Our starting design is an antibody Fv, modelled with loops from both chains resting on its target, a bacterial protein of the glutaredoxin family. Every structure and binding effect we discuss is a computational prediction, and none comes from experiment.

The target sequence is MDKKIKMYALSTCIYCQNAKAWFADKNIEYDCVDVDLLEEGKKFSVLKEIKEKVGMVSFPTIFIGDTVIKGYQPEHYKEALGL

The starting design is VH: DVQLQESGPSLVKPSQTLSLTCSVTGDSITLGAWSWIRKFPGNRLEYMGYVDYNGRTHYNPSLKSRISITRDTSKNQYYLDLNSVTTEDTATYYCANGLLMYWGQGTLVTVSA VL: DIVLTQSPATLSVTPGNSVSLSCRASQSVLNNLHWYQQKSHESPRLLIKFATTRESGIPSRFSGSGSGTDFTLSINSVETEDFGMYFCQQFRGLPLTFGGGTKLEIK

Predicted starting complex, target first:
């Protein structure tokens, strides 16, 4: 069992879809929240959580184990996953 | 339920700036990315660029420094400015969301002396 | 730029028959490809998103297949309202690009 992967995304964000496609193409399972599709109360609390954990809100924001990667950065995904 | 509507002039003279507004209803533009596309006579579609939730832009290099896309979240609108137009800029202009899943109805802009 | 090449440029079909439209990308776009229908004087209508997923409200006679560089839009039992232009569009790389289109017309 490899590191857990959590992605915070926007459903209409090009870079978010690029990241989703990259993980799917590599057959890497990940957990994803499309923040823009959440109901307003939940949306606000998730945005607050991202800002508290990362210091800013940007999309995609991807957690790979203890590593936080902002944006579409496949080389950083590989490095964090030991690929 | 997201709807986009283009507005602006239908006739612009060469060398002027083409300015269009996209009004968005049914959702806030704050967390999204918002695009402009145009369709030339002869059915060729060209992606022009977008503005995102951070106010950052990406423009098609074919438009160089002639293009500016901005937004006003308080009005739930975003805008296209295309400088120094020529007759080759005659097209139907569309606004759309960042993945082009929702499109406006389009507005024909003719550039003519 | 990622170039999308659609073929054929024009496809003539008798209603009731089935057709396939091709879109080929100059480099892999994975599943980051949409298909649109556009009739005269209308905005593009999203048919298939992410290469294979039919948009809500689109009839089941439309289907998409393929990934990477080769994509197909299939229309089973073409109806008269299906005639018009069909475009593919990739969102893997910026700028986003469109294919040149296939015109579906009555035979």
């Amino acid at each position: 069992m490899d590191k857990k992967i959590k992605m915070y995304a926007l459903s209409t964000c090009i870079y978010c879809q690029n990241a989703k496609a990259w993980f799917a193409d590599k057959n890497i399972e990940y957990d994803c929240v499309d923040v823009d599709l959440l109901e307003e109360g939940k949306k606000f609390s998730v945005l607050k959580e991202i800002k508290e954990k990362v210091g800013m809100v940007s999309f995609p924001t991807i957690f790979i184990g203890d590593t936080v990667i902002k944006g579409y950065q496949p080389e950083h995904y590989k490095e964090a996953l030991g690929l | 339920d997201v709807q986009l509507q283009e507005s602006g002039p239908s006739l612009v003279k060469p060398s002027q700036t083409l300015s269009l507004t996209c009004s968005v209803t049914g959702d806030s533009i704050t967390l999204g990315a918002w695009s402009w596309i145009r369709k030339f006579p002869g059915n060729r579609l060209e992606y022009m660029g977008y503005v995102d939730y951070n106010g950052r832009t990406h423009y098609n290099p074919s438009l160089k420094s002639r293009i500016s896309i901005t937004r006003d979240t308080s009005k739930n609108q975003y805008y296209l400015d295309l400088n120094s137009v020529t007759t080759e800029d005659t097209a139907t202009y569309y606004c759309a969301n960042g993945l082009l899943m929702y499109w406006g109805q389009g507005t024909l802009v003719t550039v003519s002396a | 730029d990622i170039v999308l090449t659609q073929s054929p440029a024009t496809l003539s079909v008798t209603p009731g028959n089935s057709v396939s439209l091709s879109c080929r990308a100059s480099q892999s776009v994975l599943n980051n490809l949409h298909w649109y229908q556009q009739k005269s004087h209308e905005s593009p209508r999203l048919l298939i998103k992410f290469a294979t997923t039919r948009e809500s409200g689109i009839p089941s006679r439309f289907s998409g297949s393929g990934s990477g560089t080769d994509f197909t839009l299939s229309i089973n039992s073409v109806e008269t309202e299906d005639f018009g232009m069909y475009f593919c569009q990739q969102f893997r790389g910026l700028p986003l690009t469109f294919g040149g289109g296939t015109k579906l017309e009555i035979k």

Binder residues carry H: for the heavy chain or L: for the light, and target residues have no prefix. Numbering runs sequentially along each chain, without an antibody numbering scheme.

At the centre of the site, CDR-H3 lays H:L99 against T12, I14 and Q17. To one side, H:L31 meets K43 and L47, while H:Y53 covers L10, S58 and F59 and hydrogen-bonds to the F59 backbone. On the other side, the light chain follows the helix bearing I14, Q17 and N18. Each variant is built on the best design so far, which we call the parent.

We begin with N to K at position H:54, L to Q at H:99 and L to V at L:96. In the parent, H:N54 grazes V57, H:L99 occupies the centre, and L:L96 leans on I14. Computationally, this variant binds very unfavorably compared with the parent. It has no dependable pose from which to read contacts. Making one leucine polar and shortening another may weaken the packing around I14, but we cannot apportion the loss.

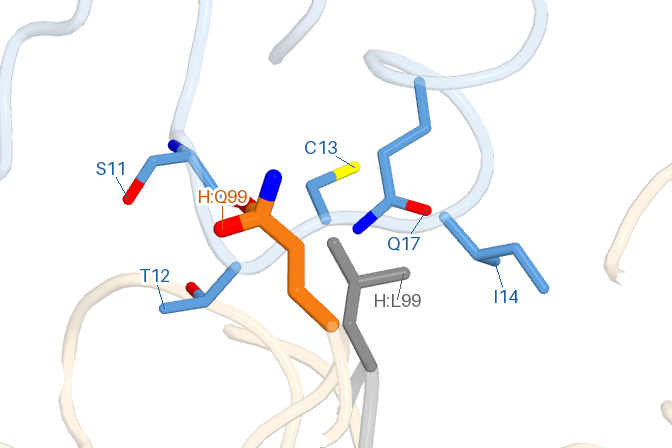
L to Q at H:99 is shown beside target S11, T12, C13, I14 and Q17, with the old side chain gray, the new one orange and the target's residues blue. Only one of the repeated predictions is pictured each time, with dashes for its possible hydrogen bonds; the description keeps to bonds found in a majority of the models.

Next come F to Y at position L:91 and R to A at L:92. The phenylalanine lies against Q17 and bonds to N18 through its backbone, while the arginine hydrogen-bonds to Y72 and the N18 backbone. Introduced into the parent, the pair produces a large predicted loss in binding. The model cannot place the binder with confidence. Alanine lacks arginine's reach and polar tip, which could matter, though the added hydroxyl next door might also be unwelcome.

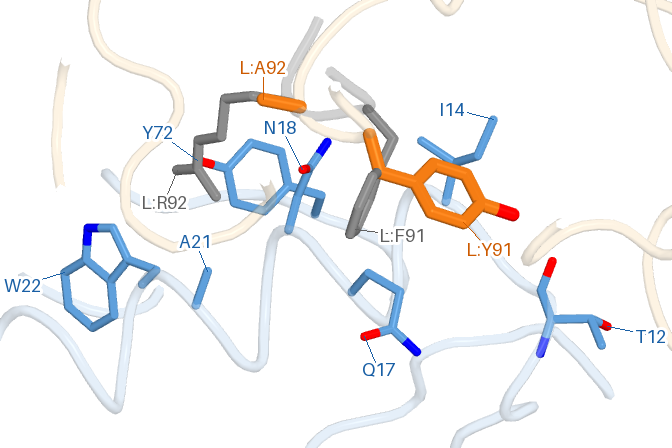
F to Y at L:91 and R to A at L:92 appear with target residues including Q17, N18 and Y72.

Now consider N to K at position H:97, where the asparagine just brushes T12, and L to W at L:96, the leucine on I14. Against the parent, this variant likely loses on predicted binding, by a wide margin. Its placement is again uncertain. Both side chains grow near the middle of the interface, so crowding is a plausible cause.

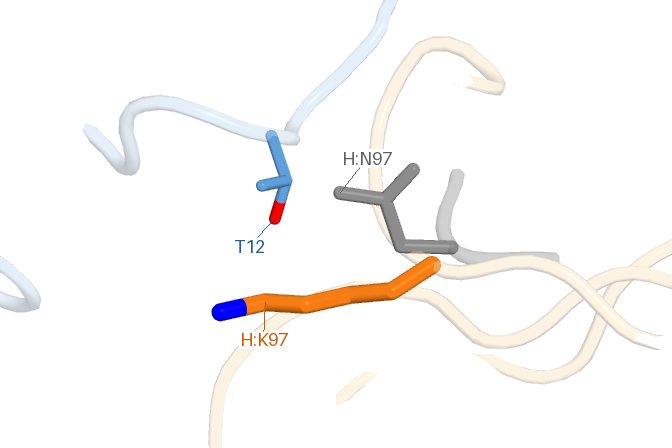
N to K at H:97 is shown near target T12, with the variant laid onto the parent's pose.

We return to the ring against Q17 with F to N at position L:91, on its own. With this substitution, predicted binding weakens sharply. No reliable pose emerges. A small amide offers much less packing surface than a phenyl ring, and the starting interface apparently cannot spare it.

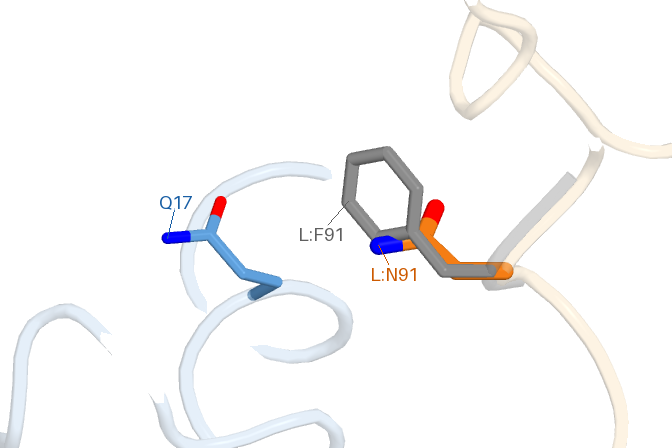
F to N at L:91 is shown beside target Q17.

The next variant combines that same F to N at L:91 with A to Y at position H:33, where alanine scarcely reaches T12. Computationally, it binds favorably compared with the parent. H:Y33 spreads over T12, C13 and Y15 and makes a backbone hydrogen bond to T12, while L:N91 rests on Q17 and hydrogen-bonds to it. H:Y50 trades its I14 contact for a bond to Y15, H:L99 reaches C13, and L:L30 leaves A21 and D25.

Only the tyrosine separates this variant from the previous one, so it accounts for the turnaround, probably by filling space that alanine leaves empty. We cannot tell whether the asparagine helps or is merely tolerated. Both carry forward into the new parent.

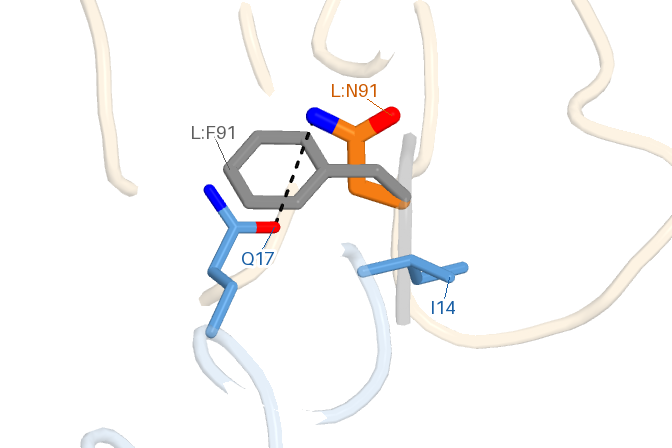
F to N at L:91 is shown with target I14 and Q17.

On this background we try L to Q at position H:99 alone, replacing the leucine that now touches T12, C13, I14 and Q17. The substitution produces a large loss in predicted binding, and the model finds no convincing pose. Glutamine is of similar size, so the likely difficulty is burying a polar amide where the target suits hydrocarbon.

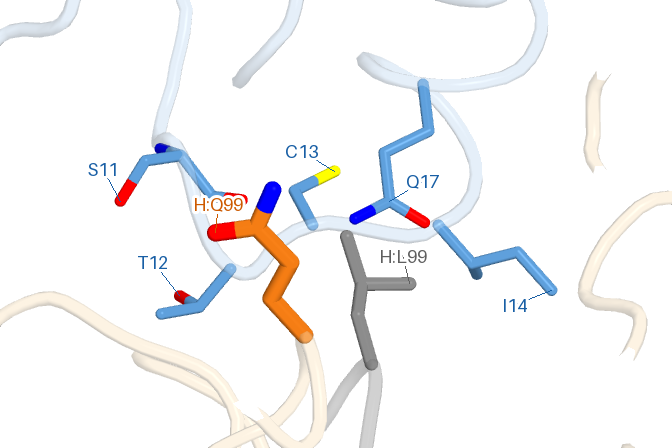
L to Q at H:99 is shown among target S11, T12, C13, I14 and Q17.

Now take R to L at position L:92, where arginine hydrogen-bonds to Y72 and, through its backbone, to N18. Against the parent, the variant likely loses on computed binding, so we leave it behind. Leucine keeps the backbone bond but can only rest against Y72. Nonpolar contact seems an incomplete replacement for a hydrogen bond here.

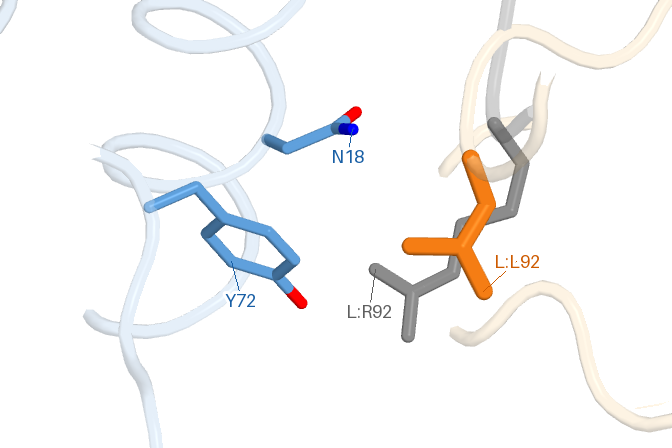
R to L at L:92 appears with target N18 and Y72.

Next is N to E at position L:91, replacing the amide bonded to Q17. With glutamate, modelled binding weakens greatly. The new side chain touches I14 and Q17 but loses the hydrogen bond, and H:L99 slips off C13 and I14, although small shifts bring it to S11 and H:L31 to L10. A longer, charged side chain beside nonpolar I14 probably disturbs the central packing.

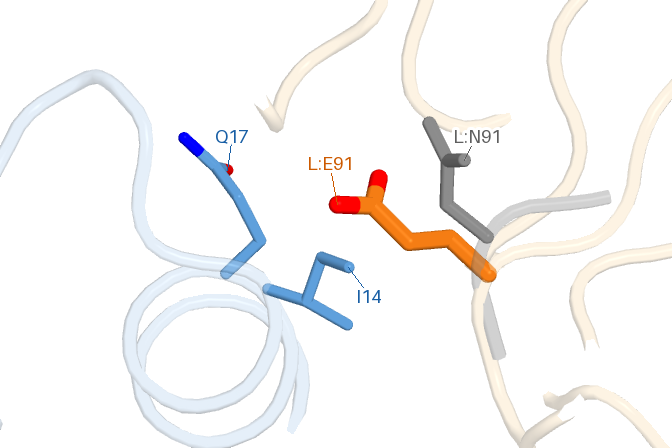
N to E at L:91 is shown beside target I14 and Q17.

Another variant brings together G to Y at position H:32, N to H at L:91 and G to D at L:93. H:G32 only skims T12, L:N91 bonds to Q17, and L:G93 has no lasting contact. Computationally, it binds far less favorably than the parent. Its pose is too uncertain to interpret. Replacing the glycines may strain their loops, or histidine may fit poorly against Q17.

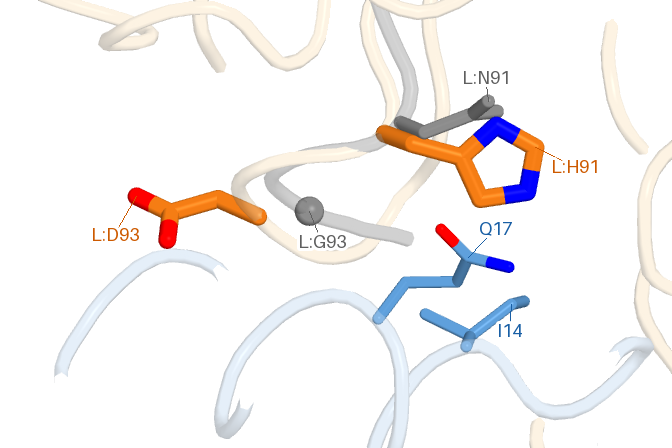
N to H at L:91 and G to D at L:93 appear with target I14 and Q17.

We now pair Y to I at position H:33, the ring over T12, C13 and Y15, with N to Q at L:32, an amide bonded to N18. Introduced into the parent, they produce a predicted loss in binding. Glutamine preserves the N18 bond, but isoleucine touches only C13. The bonds from H:Y50 to Y15 and from L:N91 to Q17 disappear too. The ring's lost coverage is the likelier cause, though this variant does not isolate it.

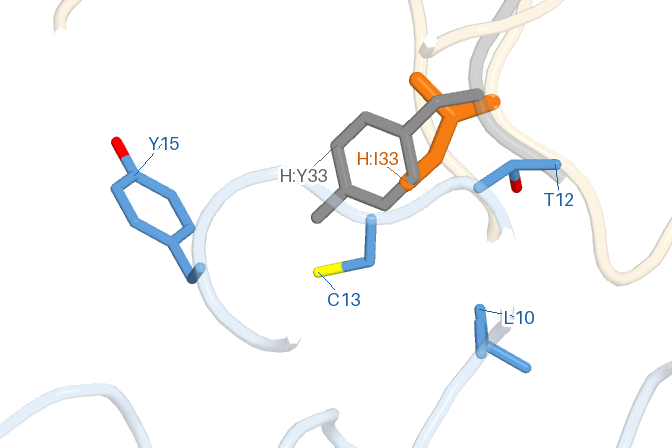
Y to I at H:33 is shown among target L10, T12, C13 and Y15.

Then comes T to E at position H:30, a CDR-H1 residue with no regular contact with the target. Against the parent, it likely wins on predicted binding, and this variant becomes the parent. The glutamate makes no lasting contact either. Across the interface, L:R92 gains a hydrogen bond to N18, while L:N32 loses its bond to N18 and L:N91 its bond to Q17. These contacts do not explain the gain. Longer-range attraction to target lysines such as K43 is possible, but speculative.

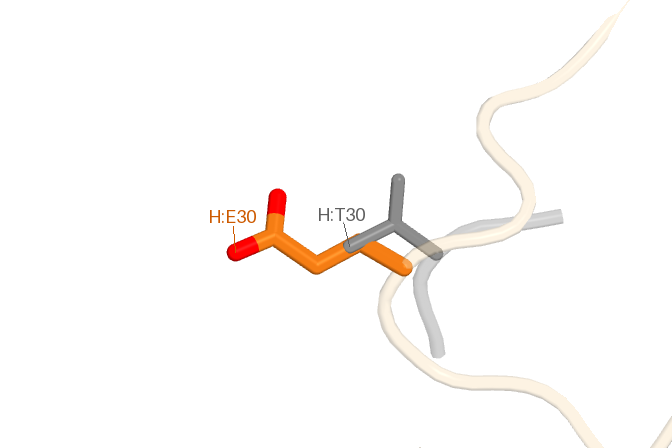
T to E at H:30 is shown, with no target residue close enough to be drawn.

The next variant has H to Y at position H:58, N to L at L:32 and F to S at L:50. In this parent, H:H58 stands clear of the target, L:N32 hydrogen-bonds to Q17, and L:F50 lies against Q17. With these substitutions, predicted binding improves, and all three carry forward. L:L32 stretches across Q17, N18 and A21, L:S50 hardly reaches Q17, and H:Y58 stays out of contact. L:N91 recovers its Q17 bond and takes over the backbone bond to N18 from L:R92. Leucine may suit the nonpolar parts of this helix face, with serine making room, but the credit belongs to the set.

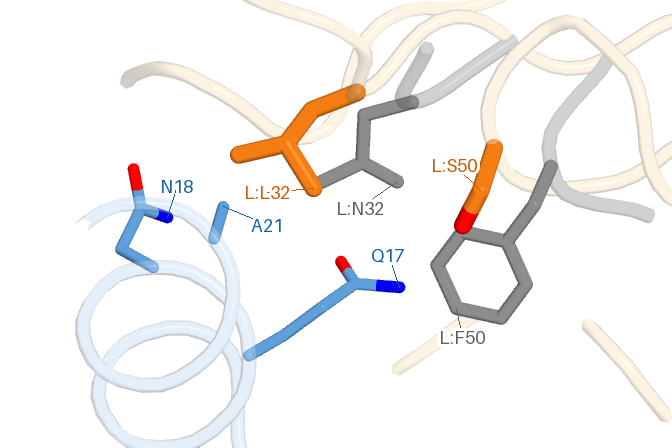
N to L at L:32 and F to S at L:50 appear with target Q17, N18 and A21.

Around T12, we try Y to T at position H:33, N to G at H:97 and G to S at H:98. The tyrosine spans T12, C13 and Y15, the asparagine rests on T12, and the glycine grazes it. Computationally, the variant binds much less favorably than the parent. H:T33 bonds to the T12 backbone and H:S98 touches T12, but H:G97 makes no lasting contact and H:L31 leaves L47. The new contacts probably cannot replace so much lost packing.

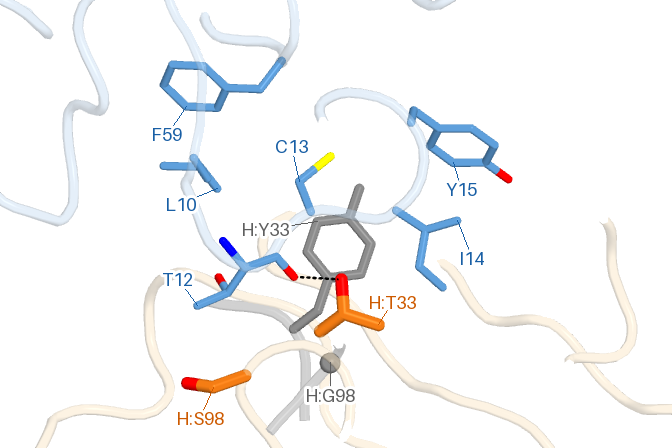
Y to T at H:33 and G to S at H:98 are shown with target residues including T12, C13 and Y15.

Now we make Y to A at position H:33 alone, changing that same tyrosine back to its starting identity. This produces a large predicted loss in binding. The backbone bond to T12 survives, while the packing on T12, C13 and Y15 vanishes. That points to the side chain's broad surface as the source of its value, in keeping with the isoleucine and threonine variants.

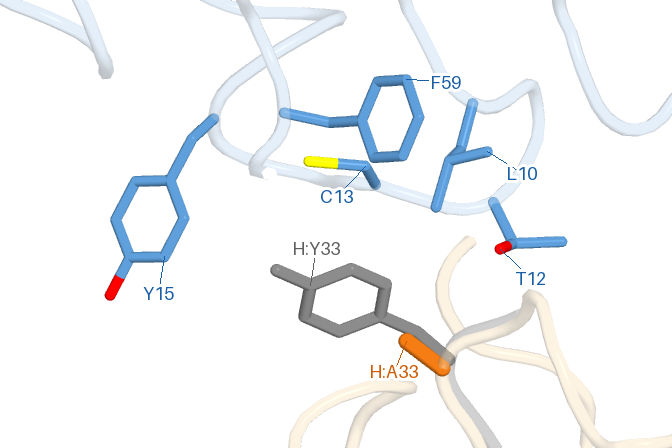
Y to A at H:33 is shown among target L10, T12, C13, Y15 and F59.

Consider also L to N at position H:31, Y to F at H:53 and R to L at L:92. In the parent, these residues respectively cover K43 and L47, bond to the F59 backbone, and bond to N18 and Y72. Against the parent, the variant likely loses heavily on modelled binding. H:N31 only brushes K43. H:F53 still lies on L10 and F59, but loses S58 and, lacking a hydroxyl, the hydrogen bond. L:L92 rests on Y72 with a backbone bond to N18, and H:Y33 and H:N97 both leave T12. Loosening both flanks may unsettle the centre, though only the L:92 substitution has been tested separately.

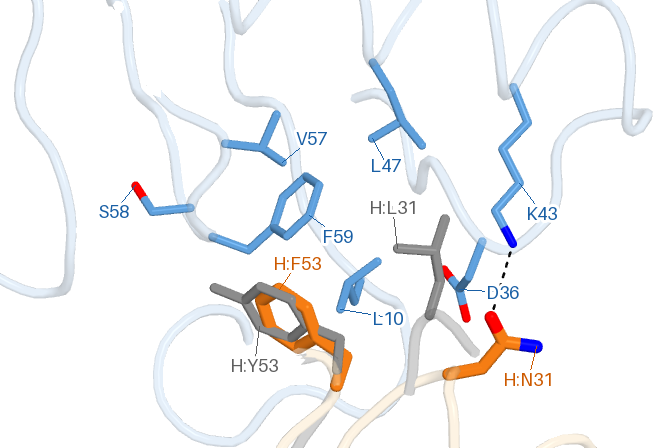
Y to F at H:53 and L to N at H:31 appear with target residues including L10, K43, L47, S58 and F59.

The best design is therefore the parent carrying H:E30, H:Y33, H:Y58, L:L32, L:S50 and L:N91. It is predicted to bind far better than the start, with a confidently modelled interface.

Its sequence is VH: DVQLQESGPSLVKPSQTLSLTCSVTGDSIELGYWSWIRKFPGNRLEYMGYVDYNGRTYYNPSLKSRISITRDTSKNQYYLDLNSVTTEDTATYYCANGLLMYWGQGTLVTVSA VL: DIVLTQSPATLSVTPGNSVSLSCRASQSVLNLLHWYQQKSHESPRLLIKSATTRESGIPSRFSGSGSGTDFTLSINSVETEDFGMYFCQQNRGLPLTFGGGTKLEIK

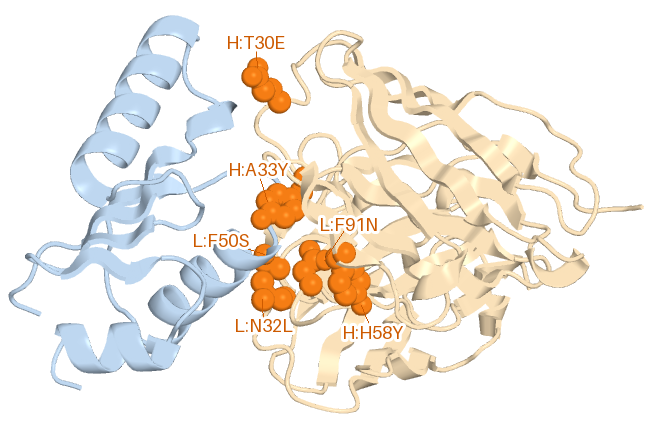
The whole final complex is shown with the target pale blue, the binder pale orange and the side chains that differ from the start as orange spheres.

So what does this target want? The predictions favor broad packing over the stretch from T12 to Y15, with a large aromatic such as tyrosine at H:33 and a nonpolar leucine at H:99. Along the helix they favor hydrogen-bonding partners: arginine at L:92 for N18 and Y72, and a neutral asparagine at L:91 for Q17, provided H:Y33 is present. With less direct evidence, they support leucine at L:32 alongside serine at L:50, leucine at H:31 against K43 and L47, and tyrosine at H:53 for the F59 backbone. Glutamate at H:30 is favored for reasons that remain unclear.

They argue against shrinking H:33, making H:99 polar, placing an acid at L:91 or removing the polar tip of L:92. Above all, they favor keeping the centre well covered, since polar contacts nearby do not appear to make up for losing that packing.